# Antibody Variants Against a Hemerythrin-like Protein

A glutamate projects from a helix of the target, a hemerythrin-like domain-containing protein from Bacillales, into the backbone of an antibody loop. Around it lie other acidic residues, a patch of leucines and scattered arginines. The binder is an antibody Fv. All structures and binding effects described here are computed predictions rather than measurements.

Target sequence: MSGPSLRKLEAHRSIHHGAFVEAKRLTELLETLYTDGRYEHAAEVADALAEHWEKRIIAHAEAEEEGFYREKAEERKELSETIAQLKRDHDMMRTLIAEIRQRLSEQIDREVLTRFHALLHINRIHSADEEALLF

Starting binder: VH: QVQLQESGPGLVKPSQTLSLTCSFSGFSLSSGFNSVGWIRQPSGKGLEWLAHIYHRGTKYYNPSLKSRLTISKDTSKNQVSLKITSVTAADTAVYFCAHGRVTELYFPYWGQGTLVTVSS VL: DIQMTQSTSSLSASVGDRVTITCRASQSISNNLNWYQQKPGKAVKLLIYYASNLASGVPSRFSGSGSGTDYTLTISSLQQEDFATYFCQQSDLDTSTFGQGTKLEIK

Backbone model:
């Protein structure tokens, strides 16, 4: 079996898994701090989690849009609608992260946590779809 | 690579304020993941955690010493400072600063320590 | 406040011995227990984090175990460079408490 597409899938799964596990762990810590009324420490964790989303997850998504997605659309034109839907997932995540940053500039609240939970769900569904449909 | 270095006065008279500075490299307190803590060790005794500070400026103090401690940061200089007011001979110790992270409950990197003696 | 007790302040052993150092918390600490090694004139070194995880660069003869209130550091075959003082530490997200230390000396 030639290795390029199998190796690309394994690399994508590894990146997605590592980033998701980190985001989930930070979200669970944030929920614990917030529920316990430790709002200053919760804000510290929320800033770190927002940074994780921006630097490890969204930057990866941008690299995919500039290279991998364009290549797949050129190779298999029937994937154009699927790729557009995957890009839409990235847009939703960018919107949620921007809303989180705006709210954190004031103070942490439940709406910040709700958006982090939404990011986890969107990311899980998106990663599963990308891995199943583009590889 | 993470490095930390403590600096302090060496000798302080009783009732005065002890001021310590931690200068560090290999990380920044402008990043949300980082924290710096202070630990001291009196001669022949164990380690006593004093305080730590996170990147947004959230601070925690040893409850038994809280009324005498002030921790602060200067993110642009990569420095964290600790002040201890109204010192006595009991404050004579080696003072360490150490790197921590917001998600980690341990200190993987420590400075070498600086001796402070409180003596008249 | 959580208190950390190392019941043995000094322990004598010979090179090659299996050594066990214990640490007890005044209440359950959910494995937020770390071990450090201190030698005179040296920076404090992290050995074990989260009760059982070996820190980077630490020899495999060191291991940690325990849960709840009772924790143990084990050195499976003591080496000359292992004579030092060992501290346990509980650290939650806003406070930290060290045990008083156990000095490991040549028998």
């Amino acid at each position: 079996m030639s290795g390029p597409s199998l190796r690309k899938l394994e690399a994508h799964r590894s990146i997605h898994h590592g980033a998701f596990v980190e985001a989930k762990r930070l979200t669970e810590l944030l929920e614990t701090l917030y529920t316990d009324g430790r709002y200053e420490h919760a804000a510290e964790v929320a800033d770190a989690l927002a940074e994780h989303w921006e630097k490890r997850i969204i930057a990866h998504a941008e690299a995919e849009e500039e290279g991998f997605y364009r290549e797949k659309a050129e190779e298999r034109k029937e994937l154009s609608e699927t790729i557009a839907q995957l890009k839409r997932d990235h847009d939703m995540m960018r919107t949620l992260i921007a809303e989180i940053r705006q709210r954190l500039s004031e103070q942490i609240d439940r709406e910040v946590l709700t958006r982090f939970h939404a990011l986890l769900h969107i990311n899980r569904i998106h990663s599963a779809d990308e891995e199943a449909l583009l590889f | 690579q993470v490095q930390l270095q403590e600096s302090g006065p060496g000798l302080v008279k009783p009732s005065q304020t002890l001021s310590l500075t931690c200068s560090f490299s290999g990380f920044s307190l402008s990043s949300g993941f980082n924290s710096v803590g202070w630990i001291r060790q009196p001669s022949g005794k164990g380690l006593e955690w004093l305080a730590h500070i996170y990147h947004r400026g959230t601070k925690y103090y040893n409850p038994s010493l809280k009324s005498r401690l002030t921790i602060s940061k200067d993110t642009s200089k990569n420095q964290v400072s600790l002040k201890i007011t109204s010192v006595t001979a009991a404050d004579t110790a080696v003072y360490f600063c150490a790197h921590g992270r917001v998600t980690e409950l341990y200190f993987p990197y420590w400075g070498q320590g600086t001796l402070v003696t409180v003596s008249s | 406040d959580i208190q950390m007790t190392q019941s043995t302040s000094s322990l004598s052993a010979s090179v090659g011995d299996r050594v066990t150092i214990t640490c007890r918390a005044s209440q359950s600490i959910s494995n937020n227990l770390n071990w450090y090694q201190q030698k005179p004139g040296k920076a404090v070194k992290l050995l074990i984090y989260y009760a059982s995880n070996l820190a980077s660069g630490v020899p495999s003869r060191f291991s940690g175990s325990g849960s709840g209130t009772d924790y143990t550091l084990t050195i499976s075959s003591l080496q000359q460079e292992d004579f030092a003082t060992y501290f346990c530490q509980q650290s939650d997200l806003d406070t930290s408490t060290f045990g008083q230390g156990t000095k490991l000396e040549i028998k």

Numbering is sequential along each chain and follows no antibody scheme. Binder residues are labelled heavy or light. Each variant is built on and compared with the template, the best design so far.

1. Light Leu93 to Trp enlarges a CDR-L3 residue that rests against target Leu29, Leu33 and His41 and has a backbone hydrogen bond to that histidine. The mutation is evaluated for its effect on binding, and the predicted call is unfavorable. No reliable binding geometry emerges, so contacts cannot explain the result. The template keeps leucine.

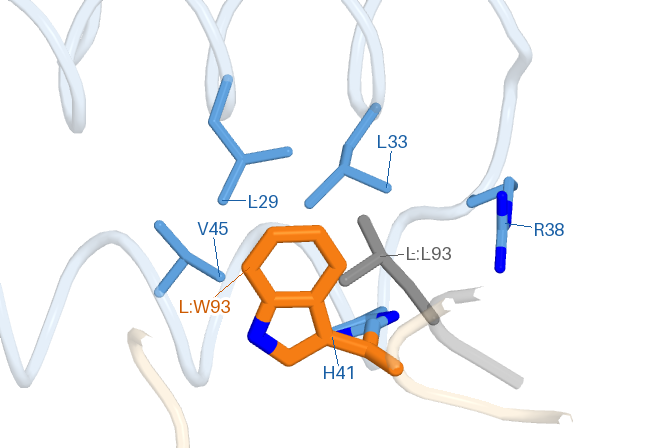
Light Leu93 to Trp, with the old side chain gray, the new one orange, and target Leu29, Leu33, Arg38, His41 and Val45 blue. Only one of the repeated predictions is pictured each time, with dashes for its possible hydrogen bonds; the text counts only contacts that most of the models share.

2. Heavy Arg56 to Asn alters CDR-H2, where arginine lies along target Ala43, Glu44 and Asp47, with a salt bridge to Asp47 and a backbone hydrogen bond to Glu44. Once asparagine is introduced, the Fv is predicted to become a weaker binder. Its placement is uncertain, but a short, neutral amide cannot replace the salt bridge, which may account for the loss.

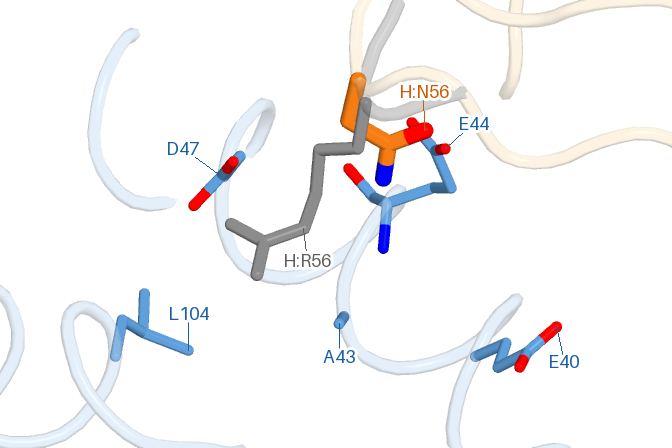
Heavy Arg56 to Asn, overlaid on the template pose beside target Ala43, Glu44 and Asp47.

3. Heavy His55 to Gly removes a CDR-H2 side chain that touches and hydrogen-bonds to target Asp47, at a position whose backbone bonds to target Glu44. Predicted affinity, with the template as reference, decreases. The new contacts are unresolved. Glycine gives up the ring and may also loosen the loop around Glu44.

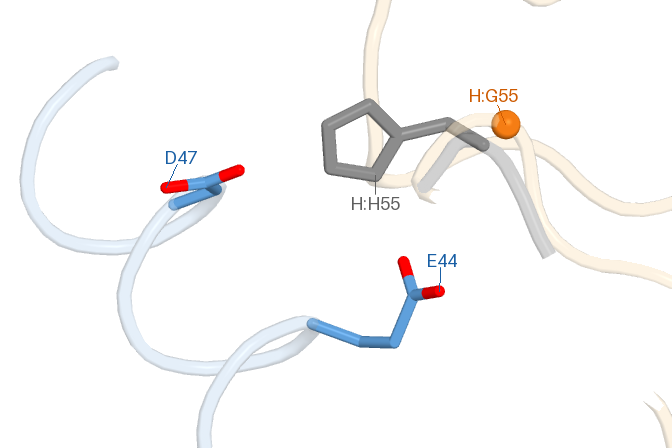
Heavy His55 to Gly, overlaid on the template pose beside target Glu44 and Asp47.

4. Heavy Arg56 to Gln replaces the salt-bridge partner of target Asp47 with an amide longer than asparagine. With this mutation, the binder is expected to grip the target worse. No dependable pose is found. Since both amides fall short, polarity alone seems a poor substitute for arginine's charge and reach.

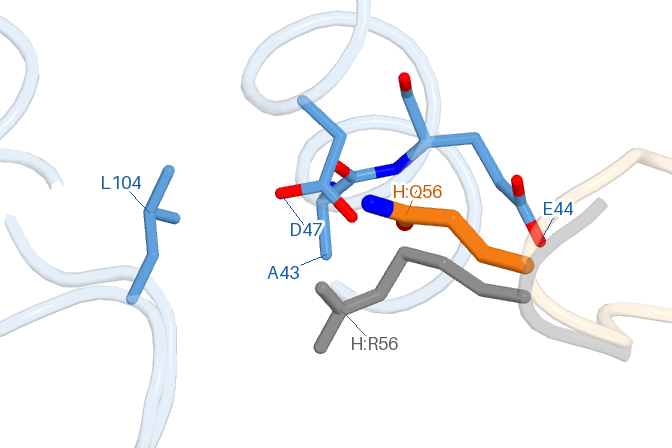
Heavy Arg56 to Gln, overlaid on the template pose near target Ala43, Glu44, Asp47 and Leu104.

5. Heavy Gly32 to His adds a ring in CDR-H1, where the glycine backbone hydrogen-bonds to target Glu51. All told, the variant is predicted to bind more weakly. Its contacts cannot be assigned with confidence. A side chain here may crowd the target helix or disturb a backbone shape that glycine adopts easily.

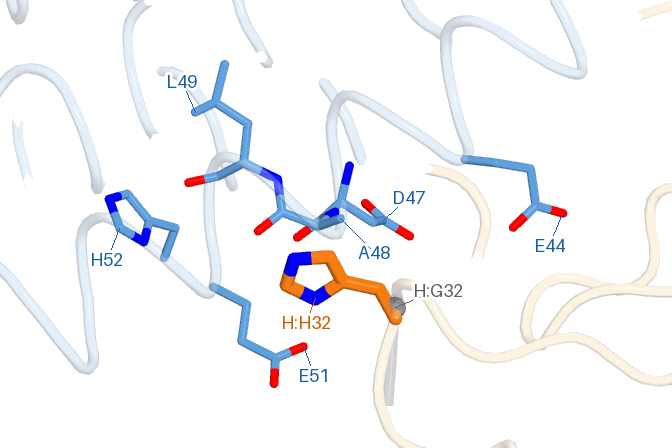
Heavy Gly32 to His, overlaid on the template pose near target Asp47, Ala48, Glu51 and His52.

6. Heavy Gly32 to Asn puts a smaller polar group at the same backbone contact with target Glu51. The computed verdict is reduced binding. The pose is again uncertain, though the result suggests that even a modest side chain is hard to accommodate. The starting design remains the template.

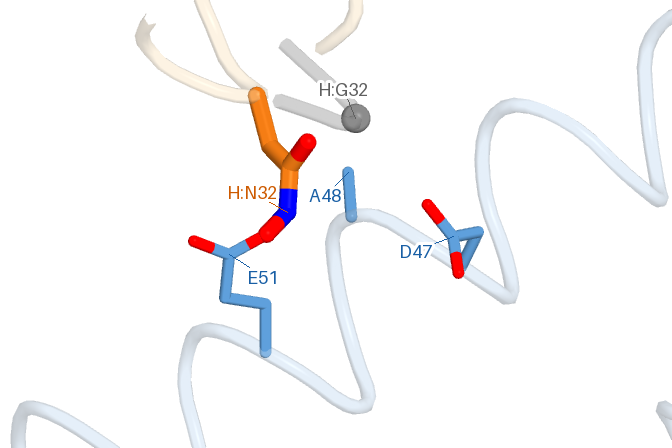
Heavy Gly32 to Asn, with target Asp47, Ala48 and Glu51.

7. Heavy Thr103 to Asp places a negative charge in CDR-H3, where threonine leans on target Leu26. Evaluated for its effect on binding, the mutation receives a strongly favorable prediction. Aspartate keeps the Leu26 contact and adds a salt bridge to target Arg25, the likely source of the gain. Elsewhere, heavy Phe33 reaches target His52, and the backbone hydrogen bond to target His41 passes from light Leu93 to heavy Val102. Heavy Thr58 loses touch with target Glu40. This variant becomes the template.

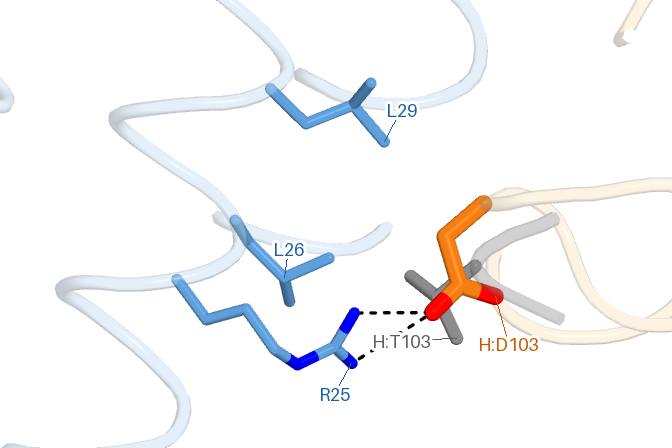
Heavy Thr103 to Asp, with target Arg25, Leu26 and Leu29.

8. Heavy Thr58 to Lys changes a CDR-H2 residue that sits against target Glu44 and hydrogen-bonds to it through backbone and hydroxyl. Once lysine is introduced, the Fv is modelled as a much weaker binder. No trustworthy pose results. Although lysine complements the local charge, it probably cannot reproduce the close fit of the short hydroxyl group. Threonine stays.

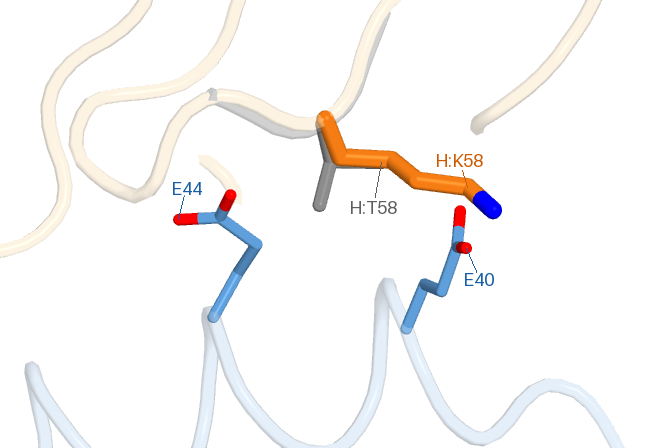
Heavy Thr58 to Lys, overlaid on the template pose beside target Glu40 and Glu44.

9. Light Leu93 to Lys puts a flexible, charged side chain where leucine now touches target Leu33 and His41. Computed affinity, with the template as reference, increases. Lysine only grazes target Arg38, so its own contacts do not explain the gain. Small shifts nearby may contribute: light Asp94 replaces heavy Tyr60 as a hydrogen-bond partner of target His41, and heavy Thr58 regains target Glu40. The lysine is carried forward.

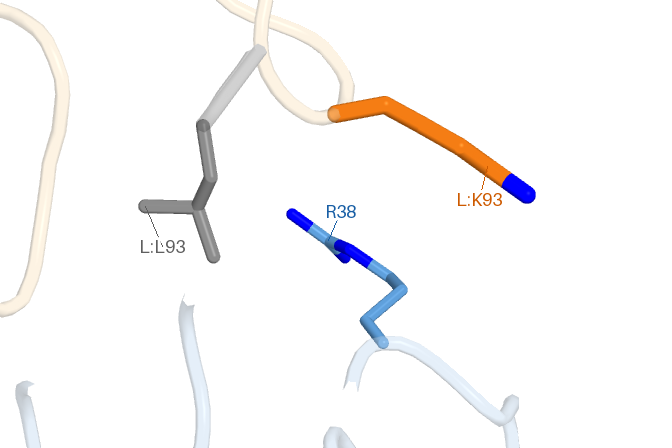
Light Leu93 to Lys beside target Arg38, with the previous binder overlaid on the new pose.

10. Heavy Gly32 to Arg brings a long, positive side chain to the backbone contact with target Glu51. With this mutation, the binder is predicted to grip the target far worse. Arginine lies against target Asp47, Ala48 and Glu51 and forms salt bridges with the acids, but it also approaches the like charge of target Arg101. Heavy Ser31 loses its hydrogen bond to Glu51 and heavy Phe33 leaves target Glu51 and His52, while heavy Tyr60 gains contact with target His41. As histidine and asparagine also fare poorly, added bulk seems the common problem. Glycine stays.

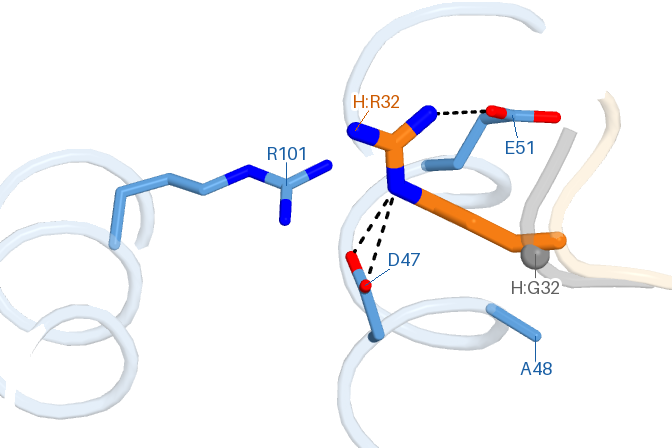
Heavy Gly32 to Arg, with target Asp47, Ala48, Glu51 and Arg101.

11. Heavy Arg56 to Tyr substitutes an aromatic ring for the arginine, which contacts target Ala43, Glu44 and Asp47 and now also hydrogen-bonds to the backbone of target Leu104. All told, the variant is expected to bind far more weakly. It cannot be placed reliably. Like the amides, tyrosine lacks the charge to pair with Asp47, a plausible reason for the loss.

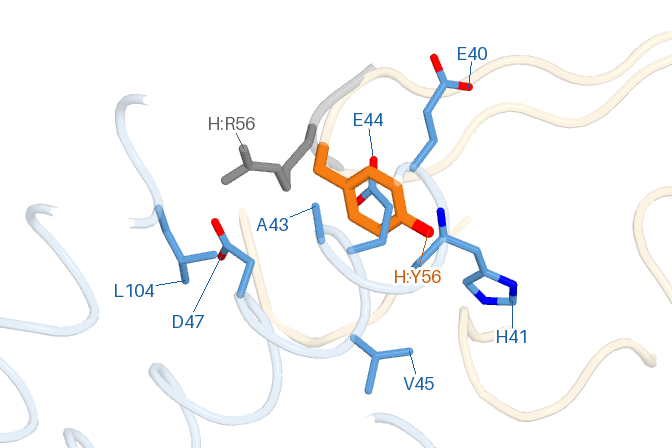
Heavy Arg56 to Tyr, overlaid on the template pose near target Ala43, Glu44, Asp47 and Leu104.

12. Light Lys93 to Trp sets a broad ring where lysine brushes target Arg38. The predicted verdict is improved binding. Tryptophan covers target Leu29, Leu33, Arg38 and His41, probably burying more nonpolar surface. Light Asp92 gains a salt bridge to Arg38, and heavy Tyr60 takes back the His41 hydrogen bond from light Asp94. Heavy His55 loses its bond to target Asp47, and heavy Thr58 its contact with target Glu40. This variant becomes the template. It differs from variant 1 only by heavy Asp103, so tryptophan may help only once CDR-H3 is anchored.

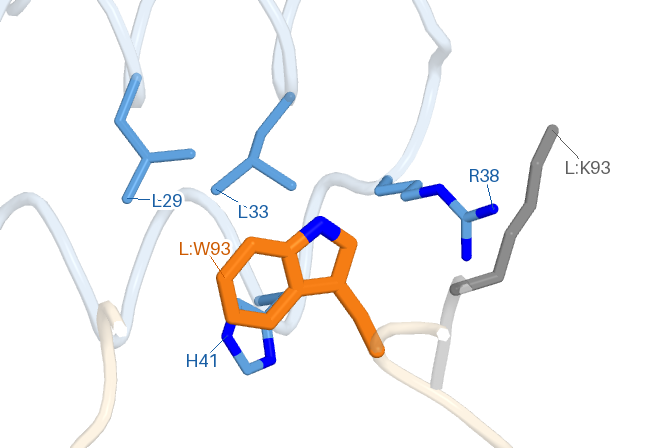
Light Lys93 to Trp, with target Leu29, Leu33, Arg38 and His41.

13. Heavy Asp103 to Tyr replaces a residue that pairs with target Arg25 and touches Leu26, but also lies near the like charge of target Glu22. The mutation is evaluated for binding, and the computed call is strongly unfavorable. Its bound geometry is uncertain. Losing the salt bridge probably outweighs any relief from repulsion, and aspartate is retained.

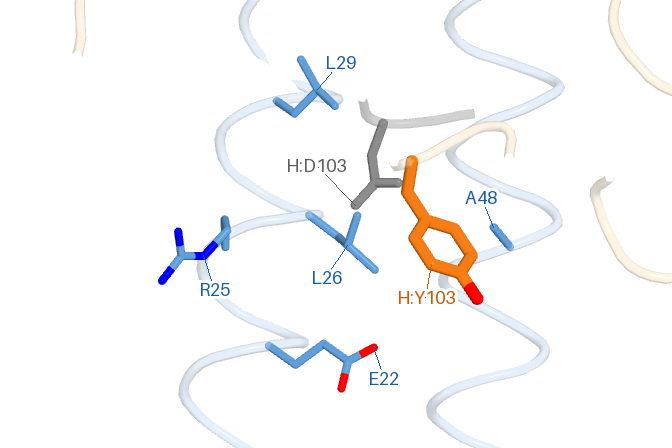
Heavy Asp103 to Tyr, with target Glu22, Arg25, Leu26 and Leu29.

14. Heavy Arg56 to Tyr is now made alongside light Trp93, in a template whose arginine still engages target Ala43, Glu44, Asp47 and Leu104. Once tyrosine is introduced, the Fv is predicted to become a far weaker binder. Again no convincing pose emerges. The light-chain tryptophan apparently cannot compensate for the missing arginine, and the template stands.

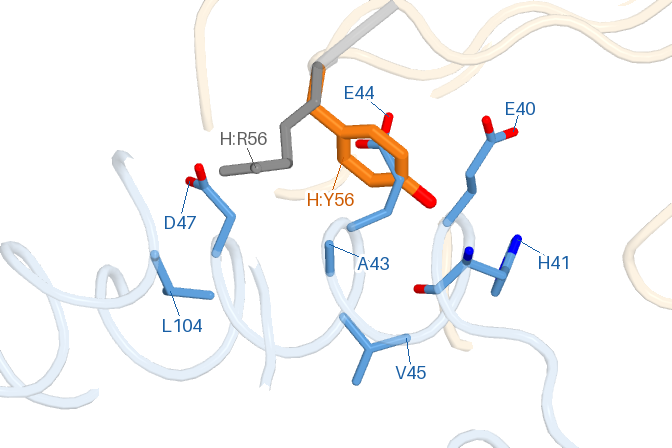
Heavy Arg56 to Tyr, overlaid on the template pose among target Ala43, Glu44, Asp47 and Leu104.

15. Heavy Ser31 to Thr adds a methyl group to a CDR-H1 residue that hydrogen-bonds to target Glu51. Modelled affinity, with the template as reference, decreases. Threonine touches Glu51 without the hydrogen bond, and heavy Phe33 loses contact with target His52. Branching may turn the hydroxyl away and shift the loop. Serine stays.

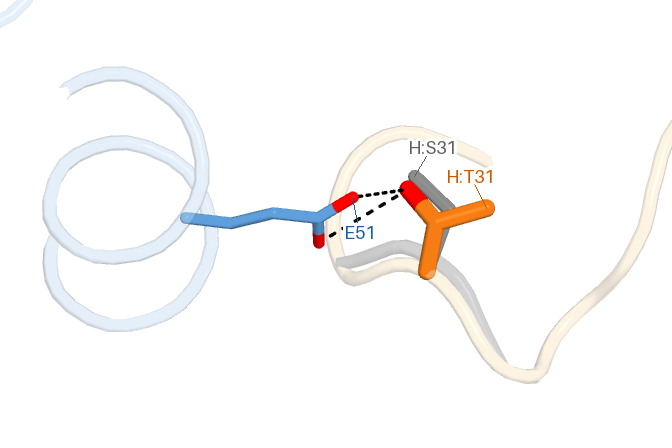
Heavy Ser31 to Thr, with target Glu51.

The best design is variant 12, which carries heavy Thr103 to Asp and light Leu93 to Trp and is predicted to bind far better than the starting binder.

Final sequence: VH: QVQLQESGPGLVKPSQTLSLTCSFSGFSLSSGFNSVGWIRQPSGKGLEWLAHIYHRGTKYYNPSLKSRLTISKDTSKNQVSLKITSVTAADTAVYFCAHGRVDELYFPYWGQGTLVTVSS VL: DIQMTQSTSSLSASVGDRVTITCRASQSISNNLNWYQQKPGKAVKLLIYYASNLASGVPSRFSGSGSGTDYTLTISSLQQEDFATYFCQQSDWDTSTFGQGTKLEIK

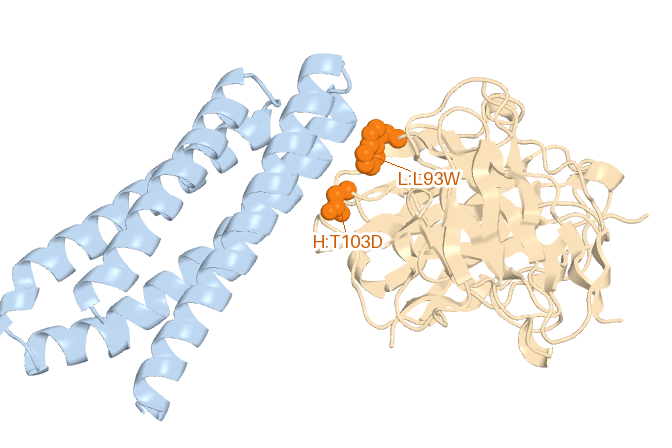
The whole final complex, with the target pale blue, the binder pale orange, and heavy Asp103 and light Trp93 as orange spheres.

Against this target, the predictions favor charges matched to particular partners: aspartate at heavy 103 for target Arg25, arginine at heavy 56 for target Asp47, and, in the final model, light Asp92 and Asp94 for target Arg38. Aromatic rings cover the leucine patch, with heavy Phe33 on target Leu26 and light Trp93 on target Leu29 and Leu33, although the tryptophan is favored only alongside heavy Asp103.

Target Glu44 and Glu51 are held by backbone hydrogen bonds and small hydroxyl side chains. Here the predictions favor keeping heavy His55 and Thr58 around Glu44, and heavy Ser31 and Gly32 beside Glu51. They argue against neutral replacements at heavy 56 or 103, glycine at heavy 55, added bulk at heavy 31 or 32, and long basic side chains at heavy 32 or 58, however acidic the neighboring surface.